The starting design is a helical minibinder of 70 residues, modelled against the type-4 uracil-DNA glycosylase of Candidatus Woesearchaeota archaeon.

Target sequence: MDREAELKKIHRLIKKCTKCRLSKARSNAVPGEGPIGARYMFIGQGPGKKEDLTGQPFVGKAGKFLDELLKKNRIDRKKVFITSTVKCLAPENRLPKKDEITACLPYTLRQIKLVEPKFIILLGRVAMKAFTPFKDLDKYHGKTIKVAKKAYFLTYHPASGMRFPAVKKKMKKDFKKIKEL

Starting design: DFEEILIEFLEKFDNFENGTEAIKFILKFAKKFKKKNKKDDDDDGFDSDYIAQFLARLLMQILILEEDDQ

Computed backbone of the complex, before any changes:
């Protein structure tokens, strides 16, 4: 199996996808980016406005904060895989709905299969709820949960860390733990 | 309580070596959980719907992982 060719095929399908209503208002779908074999895969909530305009993940203010956390912990962004639970901007920055997440989830699961990350970093409650049965991020942040033999590490979304100093402090501690995985 | 049940489920689930046994375990848990929550749905409507969606996503994950295993 040529994993890189298959990943490119999945990303082309994402770019033209119409499986849920989010496709109607987006400018560009955002499949994600990063190498096959990345040790870490980061999964966020979904594209923001800058991501929607560029088609690139985590390029806005939340993305800059994520870059700072990675750099401080000597994790090279070019060596990680970065994507999101839904690949399309939700109108007015609303939370993605359950049916939108379900429709988009097969893409992320195929990305996980093709990339084969050792650890999957779930950024925020939307990502946590998509992949684990737990709801309380305040209880589970900083912890690794195994589901279907995949290791999911839970932390807050960078946008929350930018808005709330208490969350920012918790995220800094969580990212030190990620480096030690 | 409910969270303890989920933790126990995940621990047992990760011990299965093949997807067929894992799928059977999911279906048995889903059937048992659905029957129980039918009686308590008013108190924990969020919990019953939430867990059902997690189990469906977990089944999807197993099926996708098995696509190339023949």
């Amino acid at each position: 199996m040529d994993r890189e060719a298959e990943l490119k095929k999945i990303h082309r399908l994402i770019k033209k996808c119409t499986k849920c209503r989010l496709s109607k208002a987006r400018s560009n779908a955002v499949p994600g980016e990063g190498p096959i074999g990345a040790r870490y895969m980061f999964i966020g909530q979904g594209p923001g406005k800058k991501e929607d305009l560029t088609g690139q993940p985590f390029v806005g203010k939340a993305g800059k904060f994520l870059d700072e956390l990675l750099k401080k912990n000597r994790i090279d962004r070019k060596k990680v895989f970065i994507t999101s639970t839904v690949k399309c901007l939700a109108p007015e920055n609303r939370l993605p709905k359950k049916d939108e997440i379900t429709a988009c989830l097969p893409y992320t699961l195929r990305q996980i299969k093709l990339v084969e990350p050792k650890f999957i970093i779930l950024l925020g409650r939307v990502a946590m709820k998509a992949f684990t049965p737990f709801k309380d991020l305040d209880k589970y942040h900083g912890k690794t949960i195994k589901v279907a033999k995949k290791a999911y590490f839970l932390t807050y979304h960078p946008a929350s860390g930018m808005r709330f100093p208490a969350v920012k402090k918790k995220m800094k501690k969580d990212f030190k733990k990620i480096k030690e995985l | 309580d409910f969270e303890e049940i989920l933790i126990e489920f995940l621990e047992k689930f990760d011990n299965f070596e093949n997807g067929t046994e894992a799928i059977k375990f999911i279906l048995k848990f889903a059937k048992k959980f659905k029957k129980k929550n039918k009686k308590d749905d008013d108190d924990d409507g969020f919990d019953s719907d939430y867990i059902a969606q997690f189990l469906a996503r977990l089944l999807m994950q197993i099926l996708i992982l098995e696509e190339d295993d023949q």

The binder rests on the target mainly through helices 1 and 3. In helix 1, L6, I7 and L10 cover a hydrophobic patch formed by the target's P133, F134 and V147, while D14 reaches the target loop at A148 and K149. In helix 3, Y50 and F54 also meet target P133, and R57, M60, Q61 and I64 follow the target helix bearing L105 and L109. Acidic binder residues pair with lysines and an arginine around the edges.

All structures and effects described here come from a structural model, so they are plausible predictions that no experiment has checked. Each variant is made from, and compared with, the working design, meaning the best one so far.

## Variant 1: D14N/Q61M

Binder D14 hydrogen-bonds to the backbone of target A148 and K149. Binder Q61 lies against target L109 and A148 and hydrogen-bonds to Y152. With both replaced, predicted binding is stronger, and the pair enters the working design.

N14 now bonds to the backbone of target K146 and A148, and M61 settles against target L109 and F131. Asparagine can donate hydrogen bonds to backbone carbonyls, which aspartate cannot, and methionine suits hydrophobic neighbours. Either substitution, or both, could account for the gain.

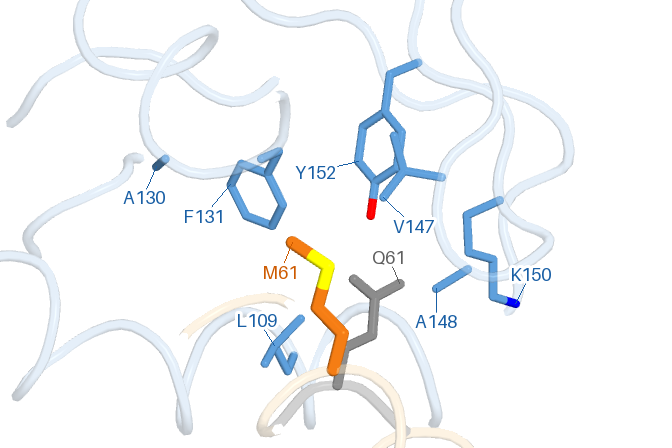
Q61M near target L109, F131 and Y152, with the old side chain in gray, the new one in orange and target residues in blue. Only one of the repeated predictions is pictured each time, with dashes for its possible hydrogen bonds; the text follows the consensus of the predictions, so the two can differ.

## Variant 2: R57I/E66D

In helix 3, R57 rests on target L105 and A130 and hydrogen-bonds to the backbone of K129 and A130, while binder E66 forms a salt bridge with target K149. Computed binding goes down, and neither substitution is kept.

I57 preserves the packing, but its side chain cannot make hydrogen bonds. The shorter D66 loses the salt bridge and only grazes target K113. Both losses may contribute, and this variant cannot separate them.

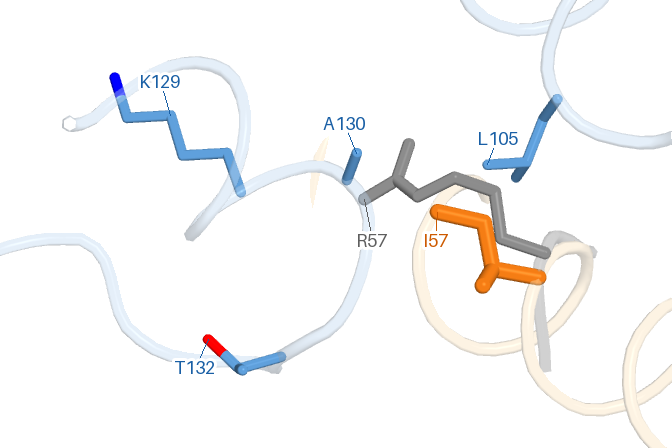
R57I beside target L105, K129 and A130.

## Variant 3: R57Y

Here R57 changes alone, placing an aromatic ring where the arginine meets target L105 and the backbone of K129 and A130. The variant is predicted to bind more weakly, so arginine stays.

Y57 touches target L105, L109 and F131 and hydrogen-bonds to Y152, but the backbone bonds are gone. Binder M61 also loses target F131, and binder L65 loses I112 and K150. The new contacts apparently do not repay those given up.

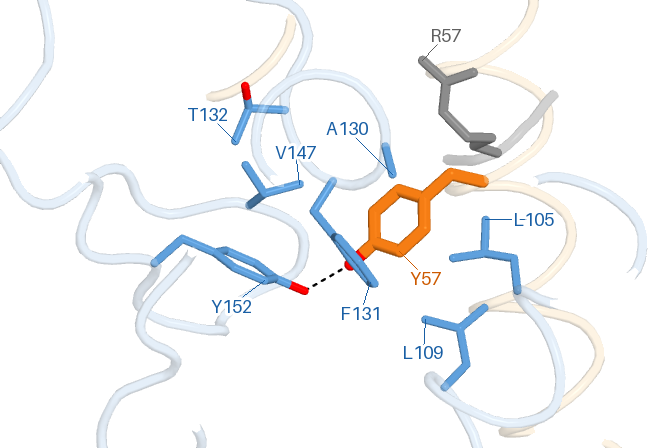
R57Y among target L105, L109, F131 and Y152.

## Variant 4: D49G

D49, early in helix 3, forms a salt bridge with target K98. Removing its side chain is predicted to be neutral, and the working design keeps D49.

G49 makes no lasting contact with the target. The salt bridge probably contributes little, as is common for charge pairs at the edge of an interface, where water competes for both partners.

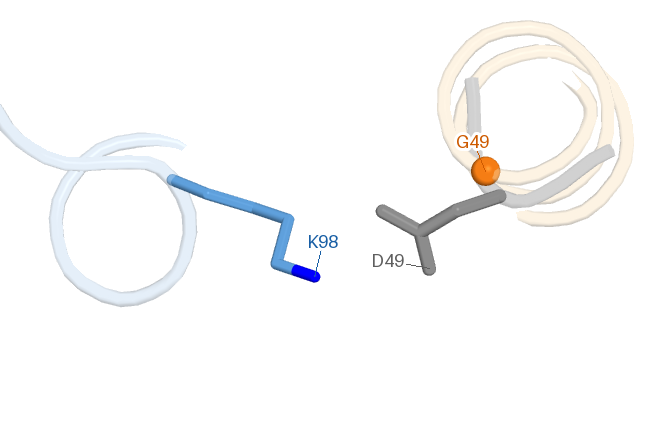
D49G opposite target K98.

## Variant 5: L6F/N14Q

Both substitutions enlarge side chains in helix 1. L6 touches target P133, and N14 lies against target K146 while bonding to the backbone of K146 and A148. Together they are predicted to be deleterious and are dropped.

F6 still touches P133, but Q14 lacks the bond to A148, and binder L10 loses contact with target F134. The longer amide may fit the backbone less well, or the ring may nudge the helix aside. Neither can be blamed alone.

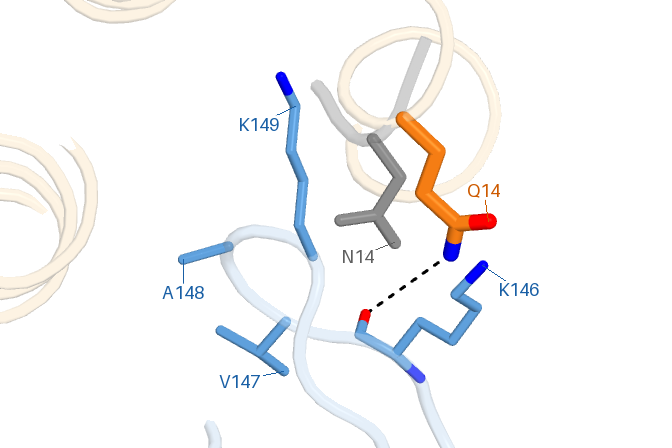
N14Q alongside target K146, V147, A148 and K149.

## Variant 6: D49G/R57Q

This variant removes the binder's partner for target K98 and puts glutamine in place of the arginine that meets target L105, K129 and A130. Predicted binding is weaker, leaving the working design as it was.

Since D49G alone makes little difference, R57Q is the likelier cause. Yet Q57 keeps the same packing and backbone partners, so those contacts do not explain the result. Arginine's reach or charge may matter: these target residues end a helix, where exposed carbonyls favor a positive group. Isoleucine, tyrosine and glutamine all lack that charge.

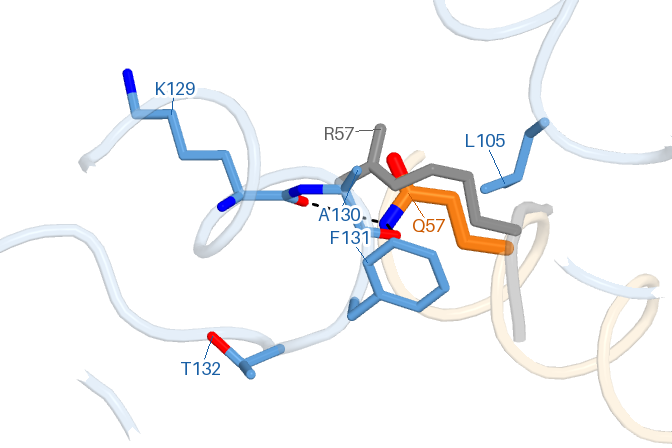
R57Q next to target L105, K129 and A130.

## Variant 7: L65I/D68Q

Near the end of helix 3, L65 sits against target I112, K113 and K150. In the binder's tail, D68 forms a salt bridge with K113. Computed binding hardly moves, and the pair is not adopted.

Both new residues only brush the target, while the backbone of binder F16 regains a hydrogen bond to target K149. This end of the interface seems forgiving, although gains and losses could be cancelling.

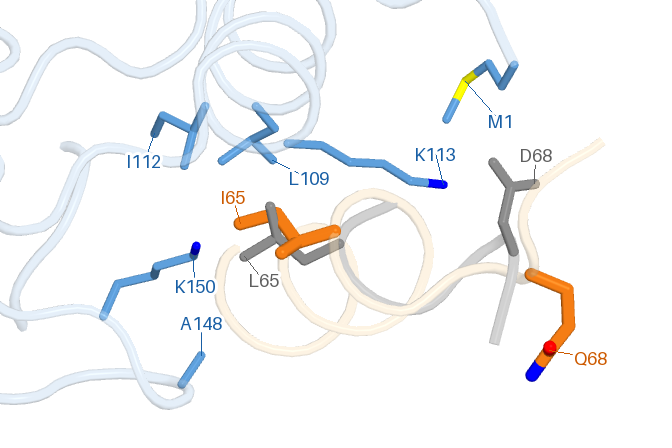
L65I/D68Q near target L109, I112, K113 and K150.

## Variant 8: G45Q

G45 lies early in helix 3 and has no stable contact with the target. Glutamine here is predicted to be tolerated, without a gain, so glycine remains.

Q45 does not engage the target either. Elsewhere, binder F54 picks up target V147 and binder E66 loses its salt bridge, with no evident net effect.

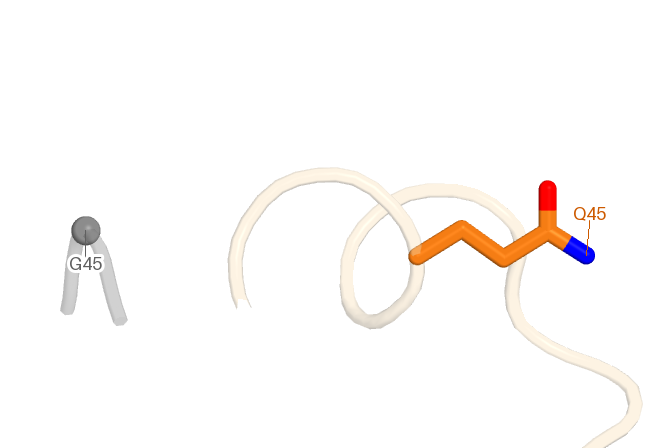
G45Q, with the old binder laid onto the new pose and no target residue close enough to draw.

## Variant 9: G45A

The same glycine, clear of the target, now becomes alanine. Predicted binding is about the same, and the substitution is left out.

A45 also finds no partner. Alanine generally favors a helix more than glycine does, but any such benefit does not show here.

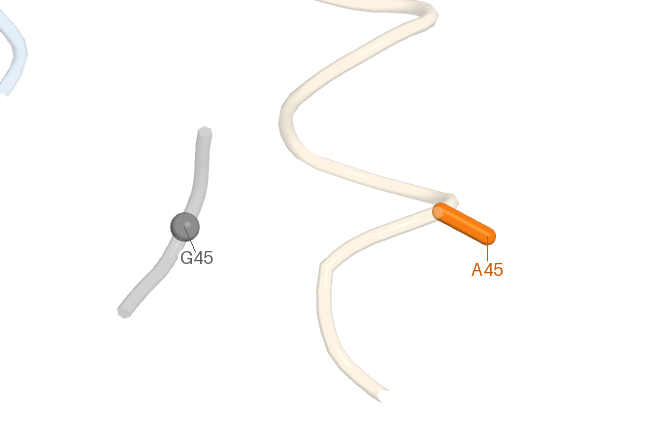
G45A, with the old binder overlaid on the new pose and no target residue within drawing range.

## Variant 10: I64Y

Binder I64 covers P106, L109 and R110 on the target helix. The larger tyrosine is predicted to be neutral, and I64 is retained.

Y64 touches the same residues, while binder M60 loses target L109 and binder E67 loses its salt bridge to R110. The site appears to accept a ring, perhaps at some expense to its neighbours.

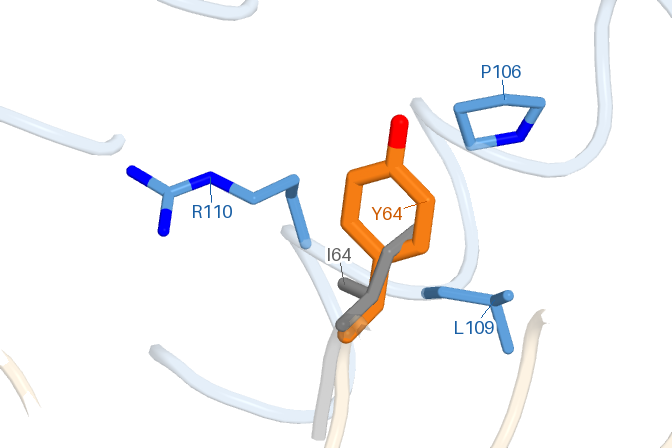
I64Y against target P106, L109 and R110.

## Variant 11: E17K

E17, in the loop after helix 1, hydrogen-bonds through its backbone to target K149. With its charge reversed, computed binding goes up, and E17K joins the working design.

K17 itself has no persistent target contact. Instead, binder N14 gains a bond to the backbone of K149, and binder F16 leans on target A148 and bonds to K149 through its own backbone. Charge pairing would not suggest a lysine near another lysine. More likely, the substitution lets the binder loop seat its other residues better.

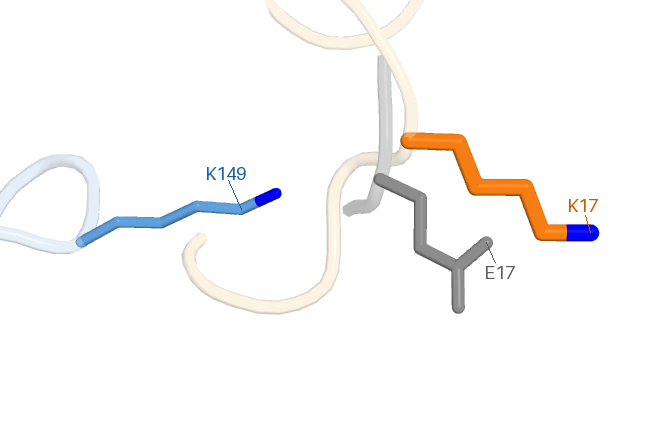
E17K near target K149.

## Variant 12: F54A/D69E

F54 in helix 3 presses on target T132 and P133, whereas D69 in the tail only skims the target's M1. This variant is predicted to bind far more weakly and is discarded.

A54 keeps only P133, and E69 has no lasting contact. Losing a large ring from the middle of the interface is the more plausible cause, though the pairing leaves that unproven.

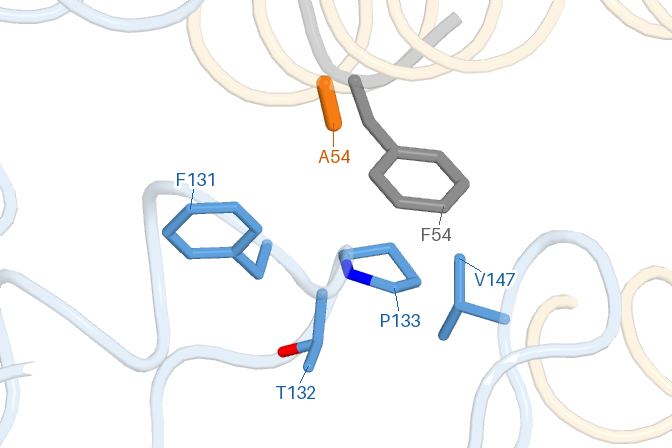
F54A facing target F131, T132, P133 and V147.

## Variant 13: L10F

L10 in helix 1 nestles against target P133 and V147. Phenylalanine here is predicted to be severely damaging, so leucine stays.

F10 touches the same residues, but binder N14 and F16 both lose their hydrogen bonds to target K149. The ring is probably too bulky for the site and shifts the end of helix 1 away from the target loop.

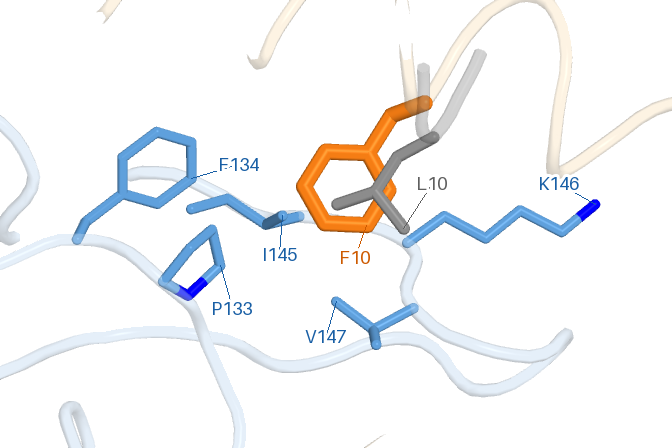
L10F beside target P133, F134 and V147.

## Variant 14: F54M

The binder's ring on target T132 and P133 is now exchanged for a flexible hydrophobic chain. Computed binding goes down, and F54 is kept.

Like alanine, M54 holds P133 but loses T132. This single substitution shows that position 54 matters in the model, and suggests that a broad, rigid ring covers this loop better than a slimmer side chain.

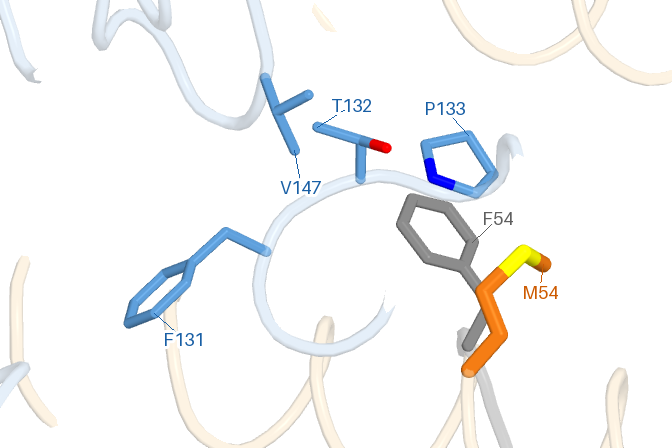
F54M near target T132, P133 and V147.

## Variant 15: E66Y

E66, at the end of helix 3, has had no stable target contact since its salt bridge to K149 disappeared with E17K. Tyrosine at this position is predicted to be beneficial and is carried forward.

Y66 lies against target A148 and hydrogen-bonds to its backbone, with no contacts lost elsewhere. The gain likely comes from giving an idle position both a packing surface and a polar group that reaches the loop already held by binder N14 and F16.

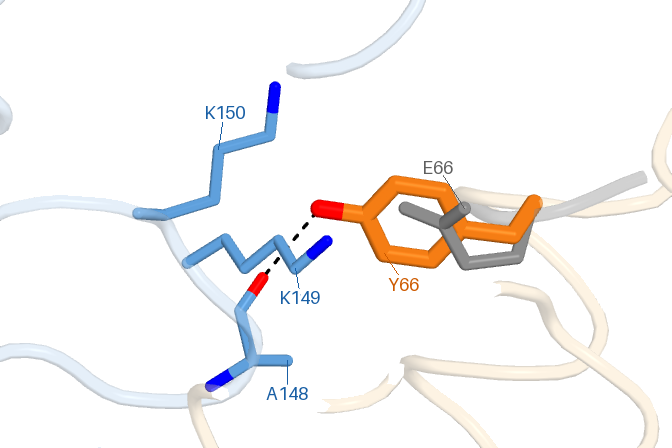
E66Y by target A148, K149 and K150.

## Variant 16: E67W

E67, just past helix 3, forms salt bridges with target R110 and K113. Tryptophan leaves predicted binding essentially unchanged and is not adopted.

W67 finds no steady partner, while binder E3 gains a salt bridge to target K139 and binder L10 regains target F134. Either the lost bridges are worth little or such adjustments offset them.

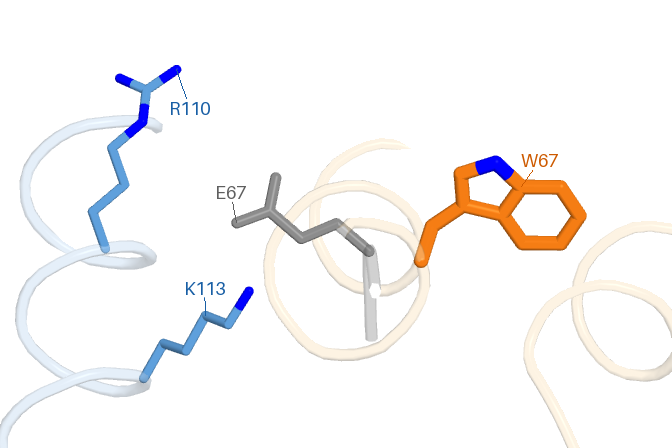
E67W near target R110 and K113.

## The resulting design

The best design overall carries D14N/E17K/Q61M/E66Y and is predicted to bind far more tightly than the start, with a confidently modelled interface.

Final sequence: DFEEILIEFLEKFNNFKNGTEAIKFILKFAKKFKKKNKKDDDDDGFDSDYIAQFLARLLMMILILYEDDQ

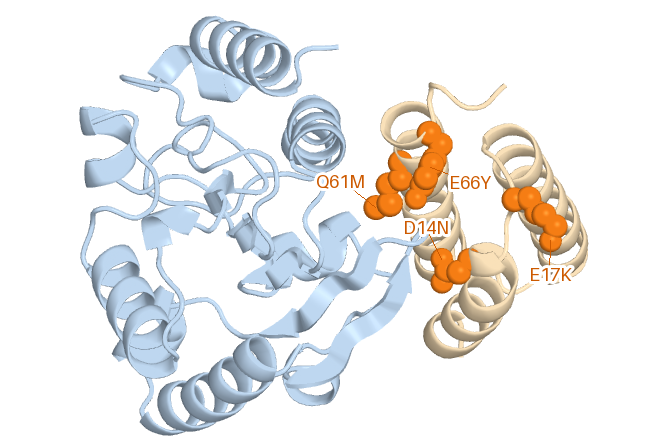
The whole final complex, with the target in pale blue, the binder in pale orange and the side chains of D14N/E17K/Q61M/E66Y as orange spheres.

## What this target wants from a binder

The predictions favor a closely fitted hydrophobic centre around target P133, with leucine at binder position 10 and phenylalanine at 54. They also favor arginine at 57, against the backbone of target K129 and A130, and hydrophobic residues at 60, 61, 64 and 65 around target L109.

The gains cluster near the target backbone from K146 to K149. There the model prefers tyrosine at binder position 66, lysine at 17, apparently for its effect on the loop, and asparagine at 14, tested together with methionine at 61. Position 45 and the peripheral salt bridges from 49, 67 and 68 appear to matter little. The changes to avoid are a bulky ring at 10, a slimmer side chain at 54, replacement of the arginine at 57, and substitutions that loosen N14's hold on the target backbone.